# Mutating a nanobody against a phage regulatory protein

The target is a phage regulatory protein from Enterobacterales, possibly a single domain of it: MTELITIKIPRETVTVKEFAAFEGMSVHTVYKWTADGRLDIAPKVINKDKKRPGGKTKILYAMYKAKQAAMSLGHSRFQIVISA

The starting nanobody, numbered sequentially along its chain: QVQLVESGGGLVQPGGSLRLSCAASGIILRIVLSGWYRQAPGKQRELVARSENPRRTEYADSVKGRFTISRDNDKSTVYLQMNSLKPEDTAVYYCNILVYIPSQRKYVFSWGQGTQVTVSS

Folding the sequences together gives this model.
């Protein structure tokens, strides 16, 4: 038996500020979670020769919500659809 | 559909070792979360090991130091290495995984059907 679970989210990746707002957390706590490895982060491009905007830290929000659901739902087989 | 095939169980003497495998097949996928649970007769299913990423792996206290969860992403397979087995480890072992399927942009959480591990002299 397979349950279908739809999780509606703003975007598949989000900035630290966006994550904090969506999850009701302080920005400080979210930065700590990224440093501690509690959140999956999209790769950054680093330009060593010049200071350029390399992009903000991007959190893999769809993955975060999917893991959260998987840990809470226990014994069921389910499919998770991420909807923006 | 993602199918899980568990293998590696069997009868073993106390102090012995077994390696359980849980192979995901069907379509191209990426393992996001993996775990092993066990259930002895008359008992509730309990977590044995779970791994989210290299920094976040947890084990039940009763197996810590003896069991190791791992994965081979090229083979879409999760492993449980069980060393120093005790009669108390006798149970049906179930894998579960959360996978991402890029072609479908979906996450799928699936359980294996279980494999019996029996530890007795």
């Amino acid at each position: 038996m397979t349950e279908l679970i739809t999780i509606k989210i703003p975007r598949e990746t989000v900035t630290v500020k966006e994550f904090a707002a969506f999850e009701g957390m302080s920005v400080h706590t979210v930065y700590k979670w990224t440093a501690d490895g509690r959140l999956d982060i999209a790769p950054k491009v680093i330009n060593k020769d010049k200071k350029r905007p390399g992009g903000k830290t991007k959190i893999l929000y769809a993955m975060y919500k999917a893991k959260q659901a998987a840990m809470s739902l226990g014994h069921s087989r389910f499919q998770i659809v991420i909807s923006a | 559909q993602v199918q899980l095939v568990e293998s590696g169980g069997g009868l073993v003497q106390p102090g012995g070792s077994l390696r359980l495998s849980c192979a995901a097949s069907g379509i191209i996928l990426r393992i996001v979360l993996s775990g092993w649970y066990r259930q002895a007769p008359g008992k509730q299913r309990e977590l044995v090991a779970r791994s989210e990423n290299p920094r976040r792996t947890e084990y039940a206290d009763s197996v810590k130091g003896r069991f190791t969860i791992s994965r081979d992403n090229d083979k879409s397979t999760v492993y449980l290495q069980m060393n120093s087995l005790k009669p108390e480890d006798t149970a049906v072992y179930y894998c579960n995984i959360l996978v991402y399927i890029p072609s479908q942009r979906k996450y799928v959480f699936s359980w294996g059907q279980g494999t019996q591990v029996t530890v007795s002299s």

All structures here are computed, so read every effect on binding as a prediction rather than a measurement.

## L98Y

Problem: Binder L98, in CDR3, rests against the target's helical A66, K67 and A70. What happens with tyrosine there?

Solution: Predicted affinity decreases sharply, and the nanobody has no reliable placement. The ring may be too bulky to lie so close to the helix. The starting design remains the current lead.

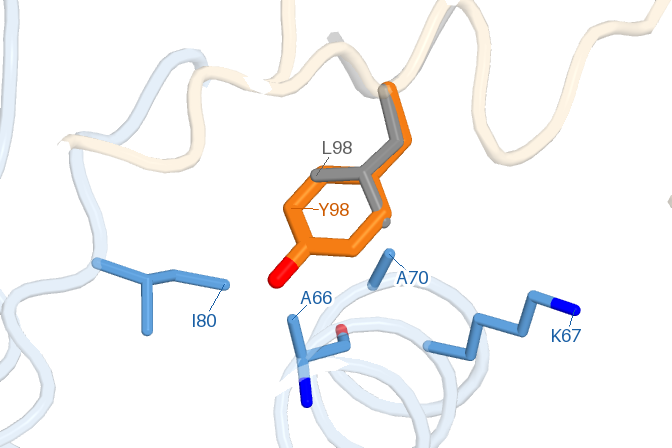
L98Y laid onto the earlier pose near target A66, K67, A70 and I80, with the old side chain gray, the new one orange and target residues blue. Throughout, dashed lines are the polar contacts of just the one model drawn; the text goes by what most predictions agree on, which may be fewer bonds.

## V32F

Problem: Binder V32, in CDR1, touches target M63 and K67. How does phenylalanine compare?

Solution: The modelled interaction gets weaker, so the current lead stays. F32 keeps M63 but loses K67, while binder L33 and E52 both leave target M71. The larger side chain probably holds this face away from the helix.

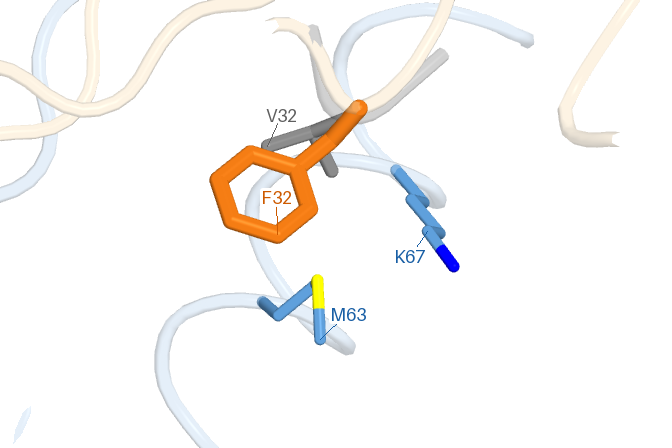
V32F beside target M63 and K67.

## L98W

Problem: Does tryptophan suit the spot where binder L98 meets target A66, K67 and A70?

Solution: L98W is predicted to be very damaging and is dropped. No dependable pose emerges. As with tyrosine, the space beside the two alanines seems too tight for a ring.

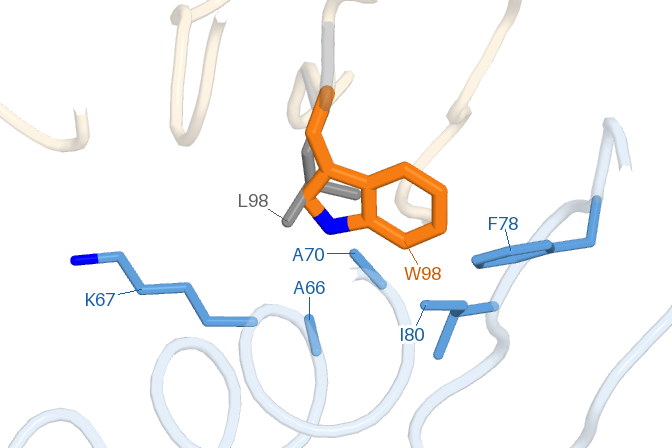
L98W laid onto the earlier pose near target A66, K67, A70, F78 and I80.

## V32L/L98E/F109Q/S110G

Problem: Binder V32 and L98 contact the target helix. In CDR3, F109 touches target A70 and F78, pairing backbones with F78, and S110 hydrogen-bonds to target R77. What do these four mutations do together?

Solution: They bring a large predicted loss, and the current lead stands. The pose is uncertain. Polar groups at binder 98 and 109 plausibly clash with their nonpolar surroundings, though no mutation is isolated.

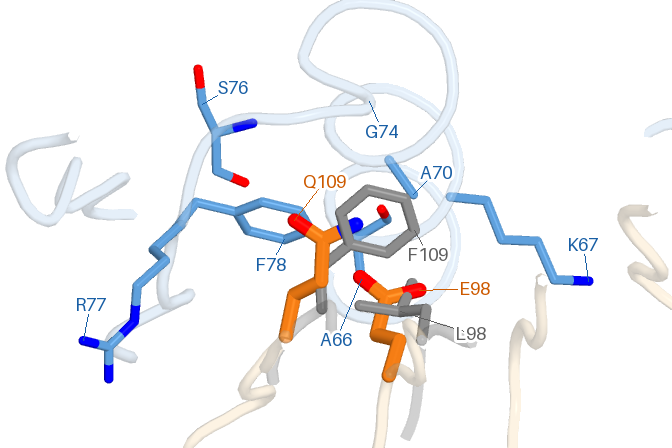
F109Q and L98E with target A66, K67, A70, G74, S76, R77 and F78.

## E52H/Y107S

Problem: Binder E52, in CDR2, touches target M71. Y107, in CDR3, lies against target A62, M63, A66 and I82, with hydrogen bonds to the backbones of M63 and I80. What follows from histidine and serine?

Solution: The modelled interaction gets much weaker, with no settled pose, and the variant is discarded. Serine is probably too small to bridge helix and strand as tyrosine does, but E52H may contribute.

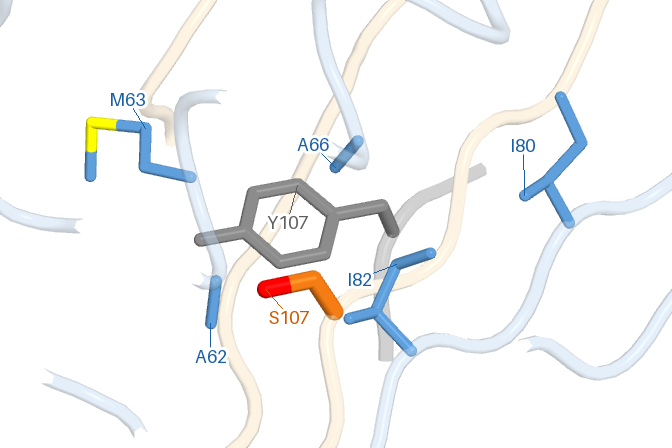
Y107S with target A62, M63, A66, I80 and I82.

## R55I/L98D

Problem: Binder R55, in CDR2, hydrogen-bonds to the backbone of target A35, and L98 covers target A66, K67 and A70. How do isoleucine and aspartate fare?

Solution: Predicted affinity decreases steeply, leaving the current lead in place. The binding position is unresolved. Burying aspartate against alanines could be costly, although the pair cannot be separated here.

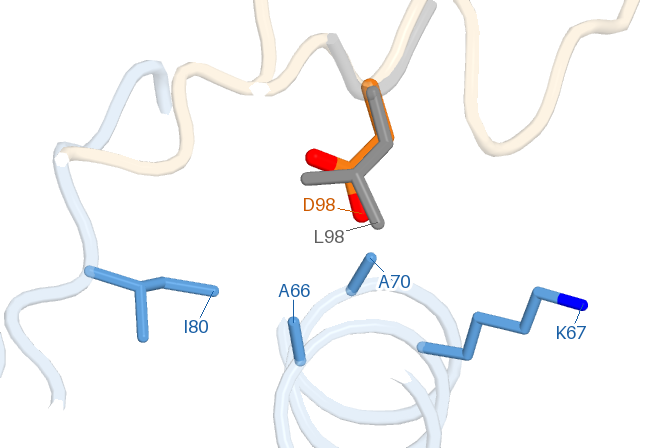
L98D laid onto the earlier pose near target A66, K67, A70 and I80.

## V32S/Y107E/F109W/S110D

Problem: Binder V32 touches the target helix, Y107 and F109 span helix and strand, and S110 bonds to target R77. What if all four are replaced?

Solution: The combination is predicted to be severely damaging and is set aside. Without a trustworthy pose, one can only suspect that losing nonpolar surface at binder 32 and 107, or crowding 109, is responsible.

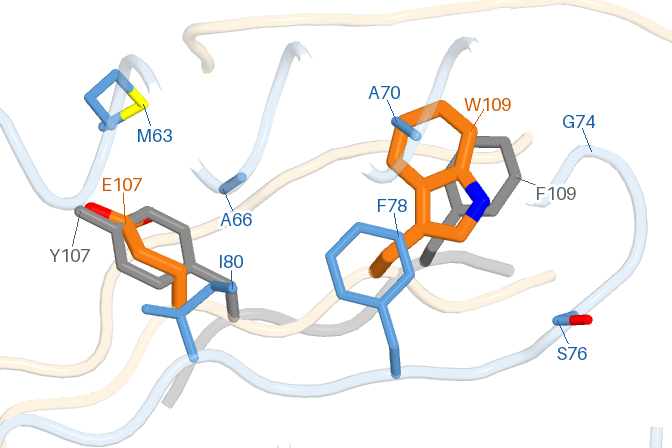
Y107E and F109W with target M63, A66, A70, G74, S76, F78 and I80.

## E52L/R55L/Y107L/S110F

Problem: Binder E52 contacts target M71, while R55, Y107 and S110 hydrogen-bond to target A35, M63 and R77, respectively. What does making them all nonpolar do?

Solution: The result is a heavy predicted loss, so nothing carries forward. No convincing complex forms. The new side chains cannot hydrogen-bond, and leucine may fill the Y107 site poorly, but the blame cannot be divided.

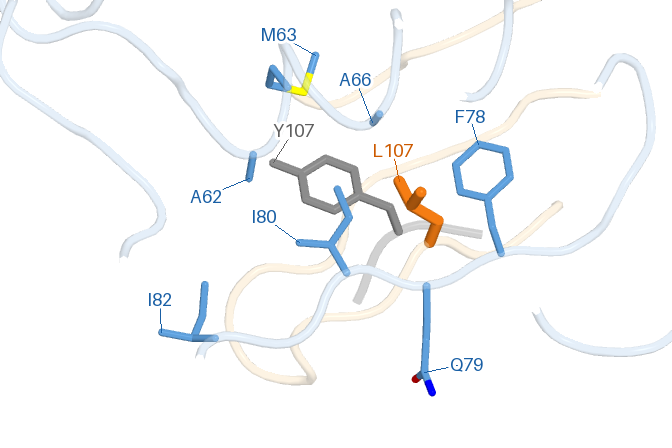
Y107L with target A62, M63, A66, F78, Q79, I80 and I82.

## R50F/R55K

Problem: Binder R50, in CDR2, only grazes target M71, and R55 bonds to the backbone of target A35. What about phenylalanine and lysine?

Solution: Predicted affinity decreases, and the current lead holds. The variant's placement is doubtful, and these sparse contacts do not explain the result.

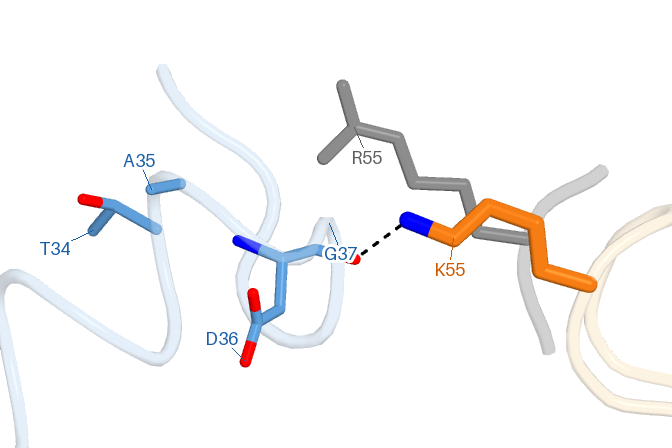
R55K with target T34, A35, D36 and G37.

## F109L

Problem: Binder F109 sits against target A70 and F78 and pairs with the F78 backbone. What changes with leucine?

Solution: F109L is predicted to be advantageous and becomes the current lead. The pose shifts: L109 keeps target A70 but now touches and pairs backbones with I80. Binder V2, Y94 and R105 reach target Q79, H75 and E12, respectively, while binder R56 leaves the similarly charged target R38. Leucine may let CDR3 settle more comfortably while retaining a nonpolar contact.

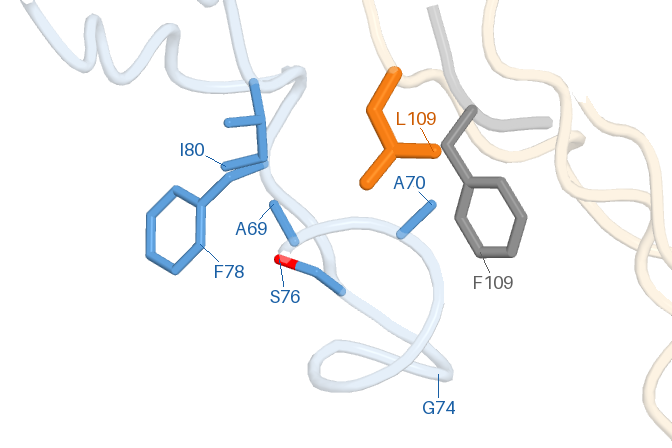
F109L with target A69, A70, G74, S76, F78 and I80.

## L109G

Problem: Binder L109 now contacts target A70 and I80. What happens when glycine removes its side chain?

Solution: The modelled interaction gets far weaker, so leucine stays. The pose moves again. G109 pairs with the backbone of target F78, but the side-chain contacts vanish, and binder V32 and L33 lose target K67 and M71. Backbone pairing alone appears insufficient here.

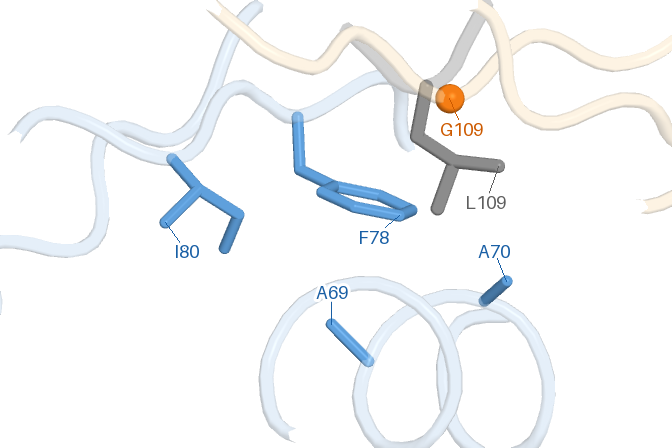
L109G with target A69, A70, F78 and I80.

## L29A/L33M/R56F/T57K

Problem: Binder L33, in CDR1, touches target M71, and R56, in CDR2, just brushes target G37. Binder L29 and T57 have no consistent partners. How does this set fare?

Solution: Predicted affinity increases, making this the current lead. In a shifted pose, M33 reaches target K67 as well as M71, and F56 lies against target R38. The backbones of binder V32 and E52 hydrogen-bond to target K67, although E52 loses a salt bridge to it. A29 and K57 still make no steady contact. Methionine's reach and an uncharged ring beside arginine are plausible benefits, but neither is tested alone.

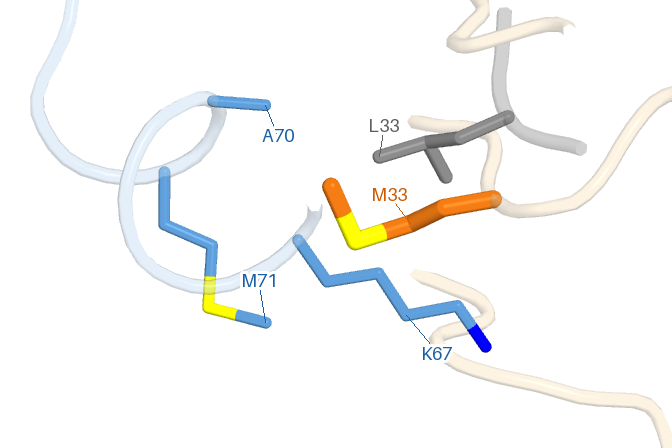
L33M with target K67, A70 and M71.

## L109V

Problem: In the current lead, binder L109 nestles among target A70, L73 and F78, pairing with the F78 backbone. How does valine compare?

Solution: This is a predicted loss, and leucine is retained. V109 still touches target A70 and F78 but loses L73 and the backbone pairing, and binder W111 lets go of target S76. The shorter side chain, branched near the backbone, probably fills the site less well.

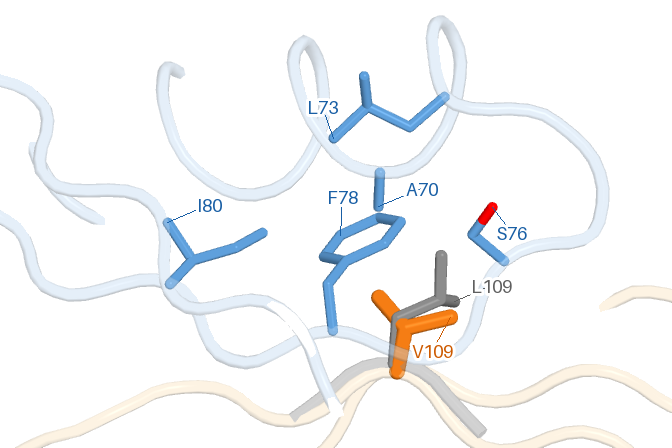
L109V with target A70, L73, S76, F78 and I80.

## R50N/F56L/Y107H/S110N

Problem: Binder R50 contacts target M71, F56 contacts target R38, and S110 skims target R77. Binder Y107 covers target M63, A66 and I82. What do these replacements do?

Solution: Together they are predicted to be highly damaging and are not kept. The pose becomes unreliable. A smaller, more polar ring at binder 107 may suit that nonpolar patch poorly, though the other mutations could matter too.

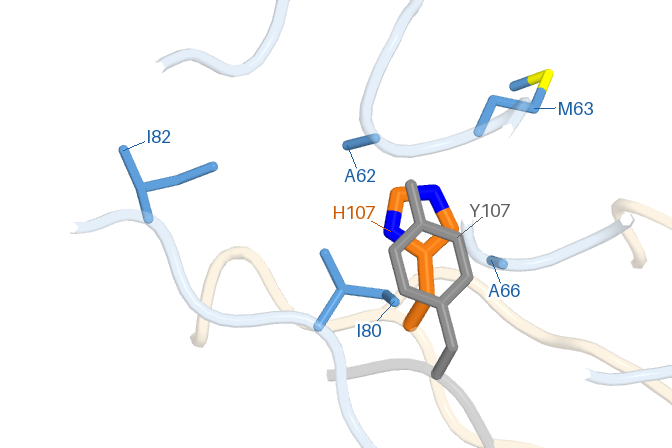
Y107H with target A62, M63, A66, I80 and I82.

## R50Q/R55G/F56K/L109F

Problem: Binder R50, R55 and F56 touch target M71, G37 and R38, respectively, and L109 meets target A70, L73 and F78. What if these CDR2 positions change as phenylalanine returns to 109?

Solution: Predicted affinity decreases greatly, and the current lead is unchanged. Q50 hardly reaches target M71, G55 and K56 have no stable partners, and F109 misses target L73. Binder V32 and E52 also lose their backbone bonds to target K67. CDR2 seems to loosen, perhaps partly because lysine and target R38 repel.

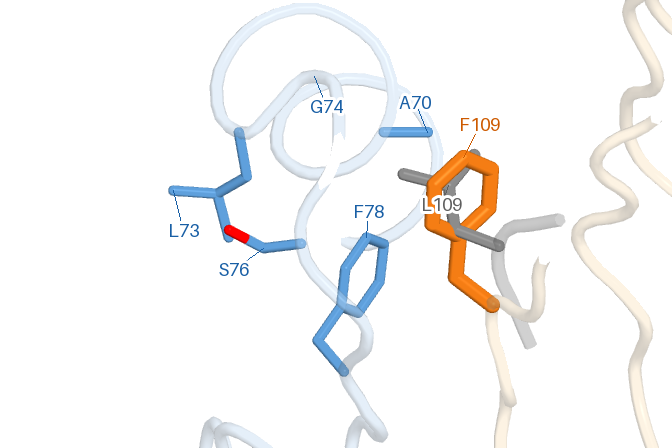
L109F with target A70, L73, G74, S76 and F78.

## R50A/F56Q

Problem: Binder R50 leans on target M71, and F56 on target R38. What is the effect of alanine and glutamine?

Solution: The modelled interaction gets much weaker, and both mutations are dropped. The pose shifts, neither new residue holds a contact, and binder V32 separates from target K67. CDR3 gains some contacts, which apparently cannot replace those of the larger CDR2 side chains.

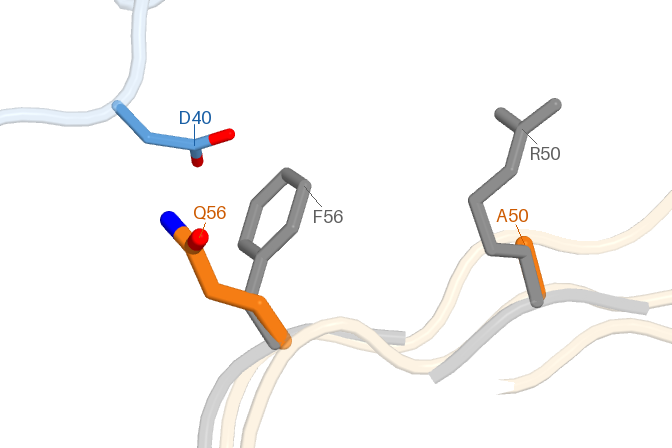
F56Q and R50A near target D40, with the old binder laid onto the new pose.

## E52L/R55I

Problem: Binder E52 touches target M71 and bonds through its backbone to target K67, while R55 rests on target G37. How do nonpolar replacements fare?

Solution: The pair gives a predicted gain and becomes the current lead. L52 and I55 keep the same partners. Binder F56 extends across target D36 and G37, and binder E58 forms a salt bridge with target R38. Leucine plausibly suits methionine better than glutamate does, and isoleucine removes a positive charge near target R38. Both mutations appeared in earlier predicted losses, where their companions or the different background may have masked a benefit.

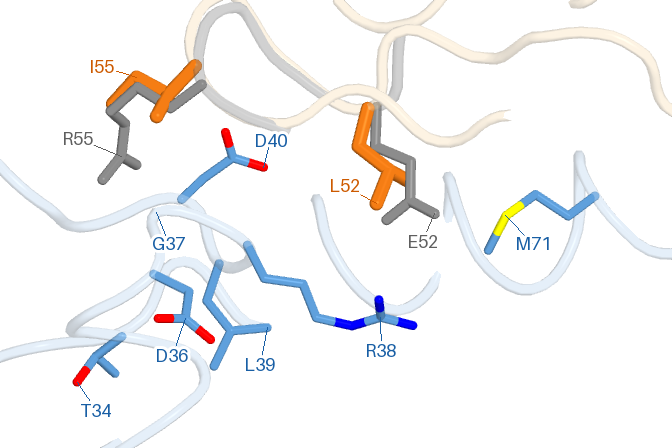
E52L and R55I with target T34, D36, G37, R38, L39, D40 and M71.

## V32L/F56L

Problem: Binder V32 contacts target M63 and K67, and F56 spreads over target D36, G37 and R38. What does leucine do at both positions?

Solution: The variant is predicted to be damaging, so the current lead stays. L32 keeps its backbone bond to target K67, but its side chain touches only M63, echoing V32F. L56 touches only target R38, and the salt bridge from binder E58 disappears. Either poorer fit could explain the outcome.

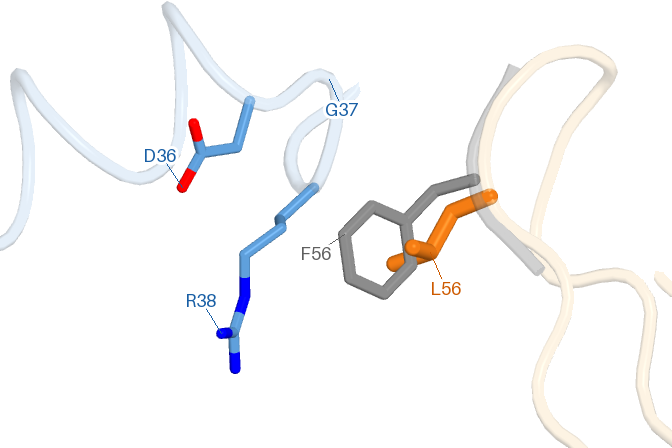
F56L with target D36, G37 and R38.

## What this target wants from a binder

The best design carries L29A/L33M/E52L/R55I/R56F/T57K/F109L. Its modelled interface is confident, and its predicted binding is far stronger than that of the start.

Its sequence is: QVQLVESGGGLVQPGGSLRLSCAASGIIARIVMSGWYRQAPGKQRELVARSLNPIFKEYADSVKGRFTISRDNDKSTVYLQMNSLKPEDTAVYYCNILVYIPSQRKYVLSWGQGTQVTVSS

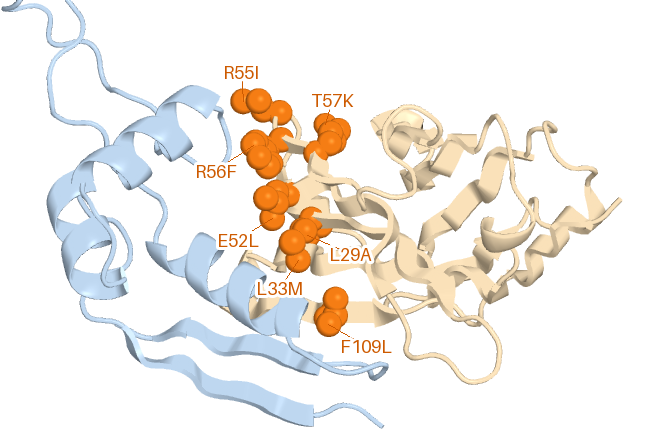
The final complex, with the target pale blue, the binder pale orange and side chains that differ from the start as orange spheres.

The predictions favor a closely fitted, nonpolar CDR3 against the target's M63–M71 helical stretch and F78–I82 strand. At binder 109, leucine does best, reaching target A70, L73 and F78 where phenylalanine, valine and glycine fit less well. Binder 98 favors leucine over large aromatics. Binder Y107 bridges helix and strand and, like L109, pairs backbones with the strand. Every variant replacing Y107 is a predicted loss, though all include other mutations.

In CDR1 and CDR2, the predictions favor compact V32 beside target M63 and K67, and M33, L52 and the long R50 side chain around target M71. Along the target's D36–R38 stretch they favor uncharged I55 and aromatic F56, with binder E58 countering target R38. Most of this evidence comes from combined mutations. Polar contacts complete the modelled interface, joining binder R45, R105, K106 and S110 to target H75, E12, Q79 and R77, respectively.

The predictions argue against extra bulk at binder 32 and 98 and against shortening L109. More tentatively, they disfavor acidic residues at 98 or 107, trimming R50, Y107 or F56, and placing positive charge beside target R38.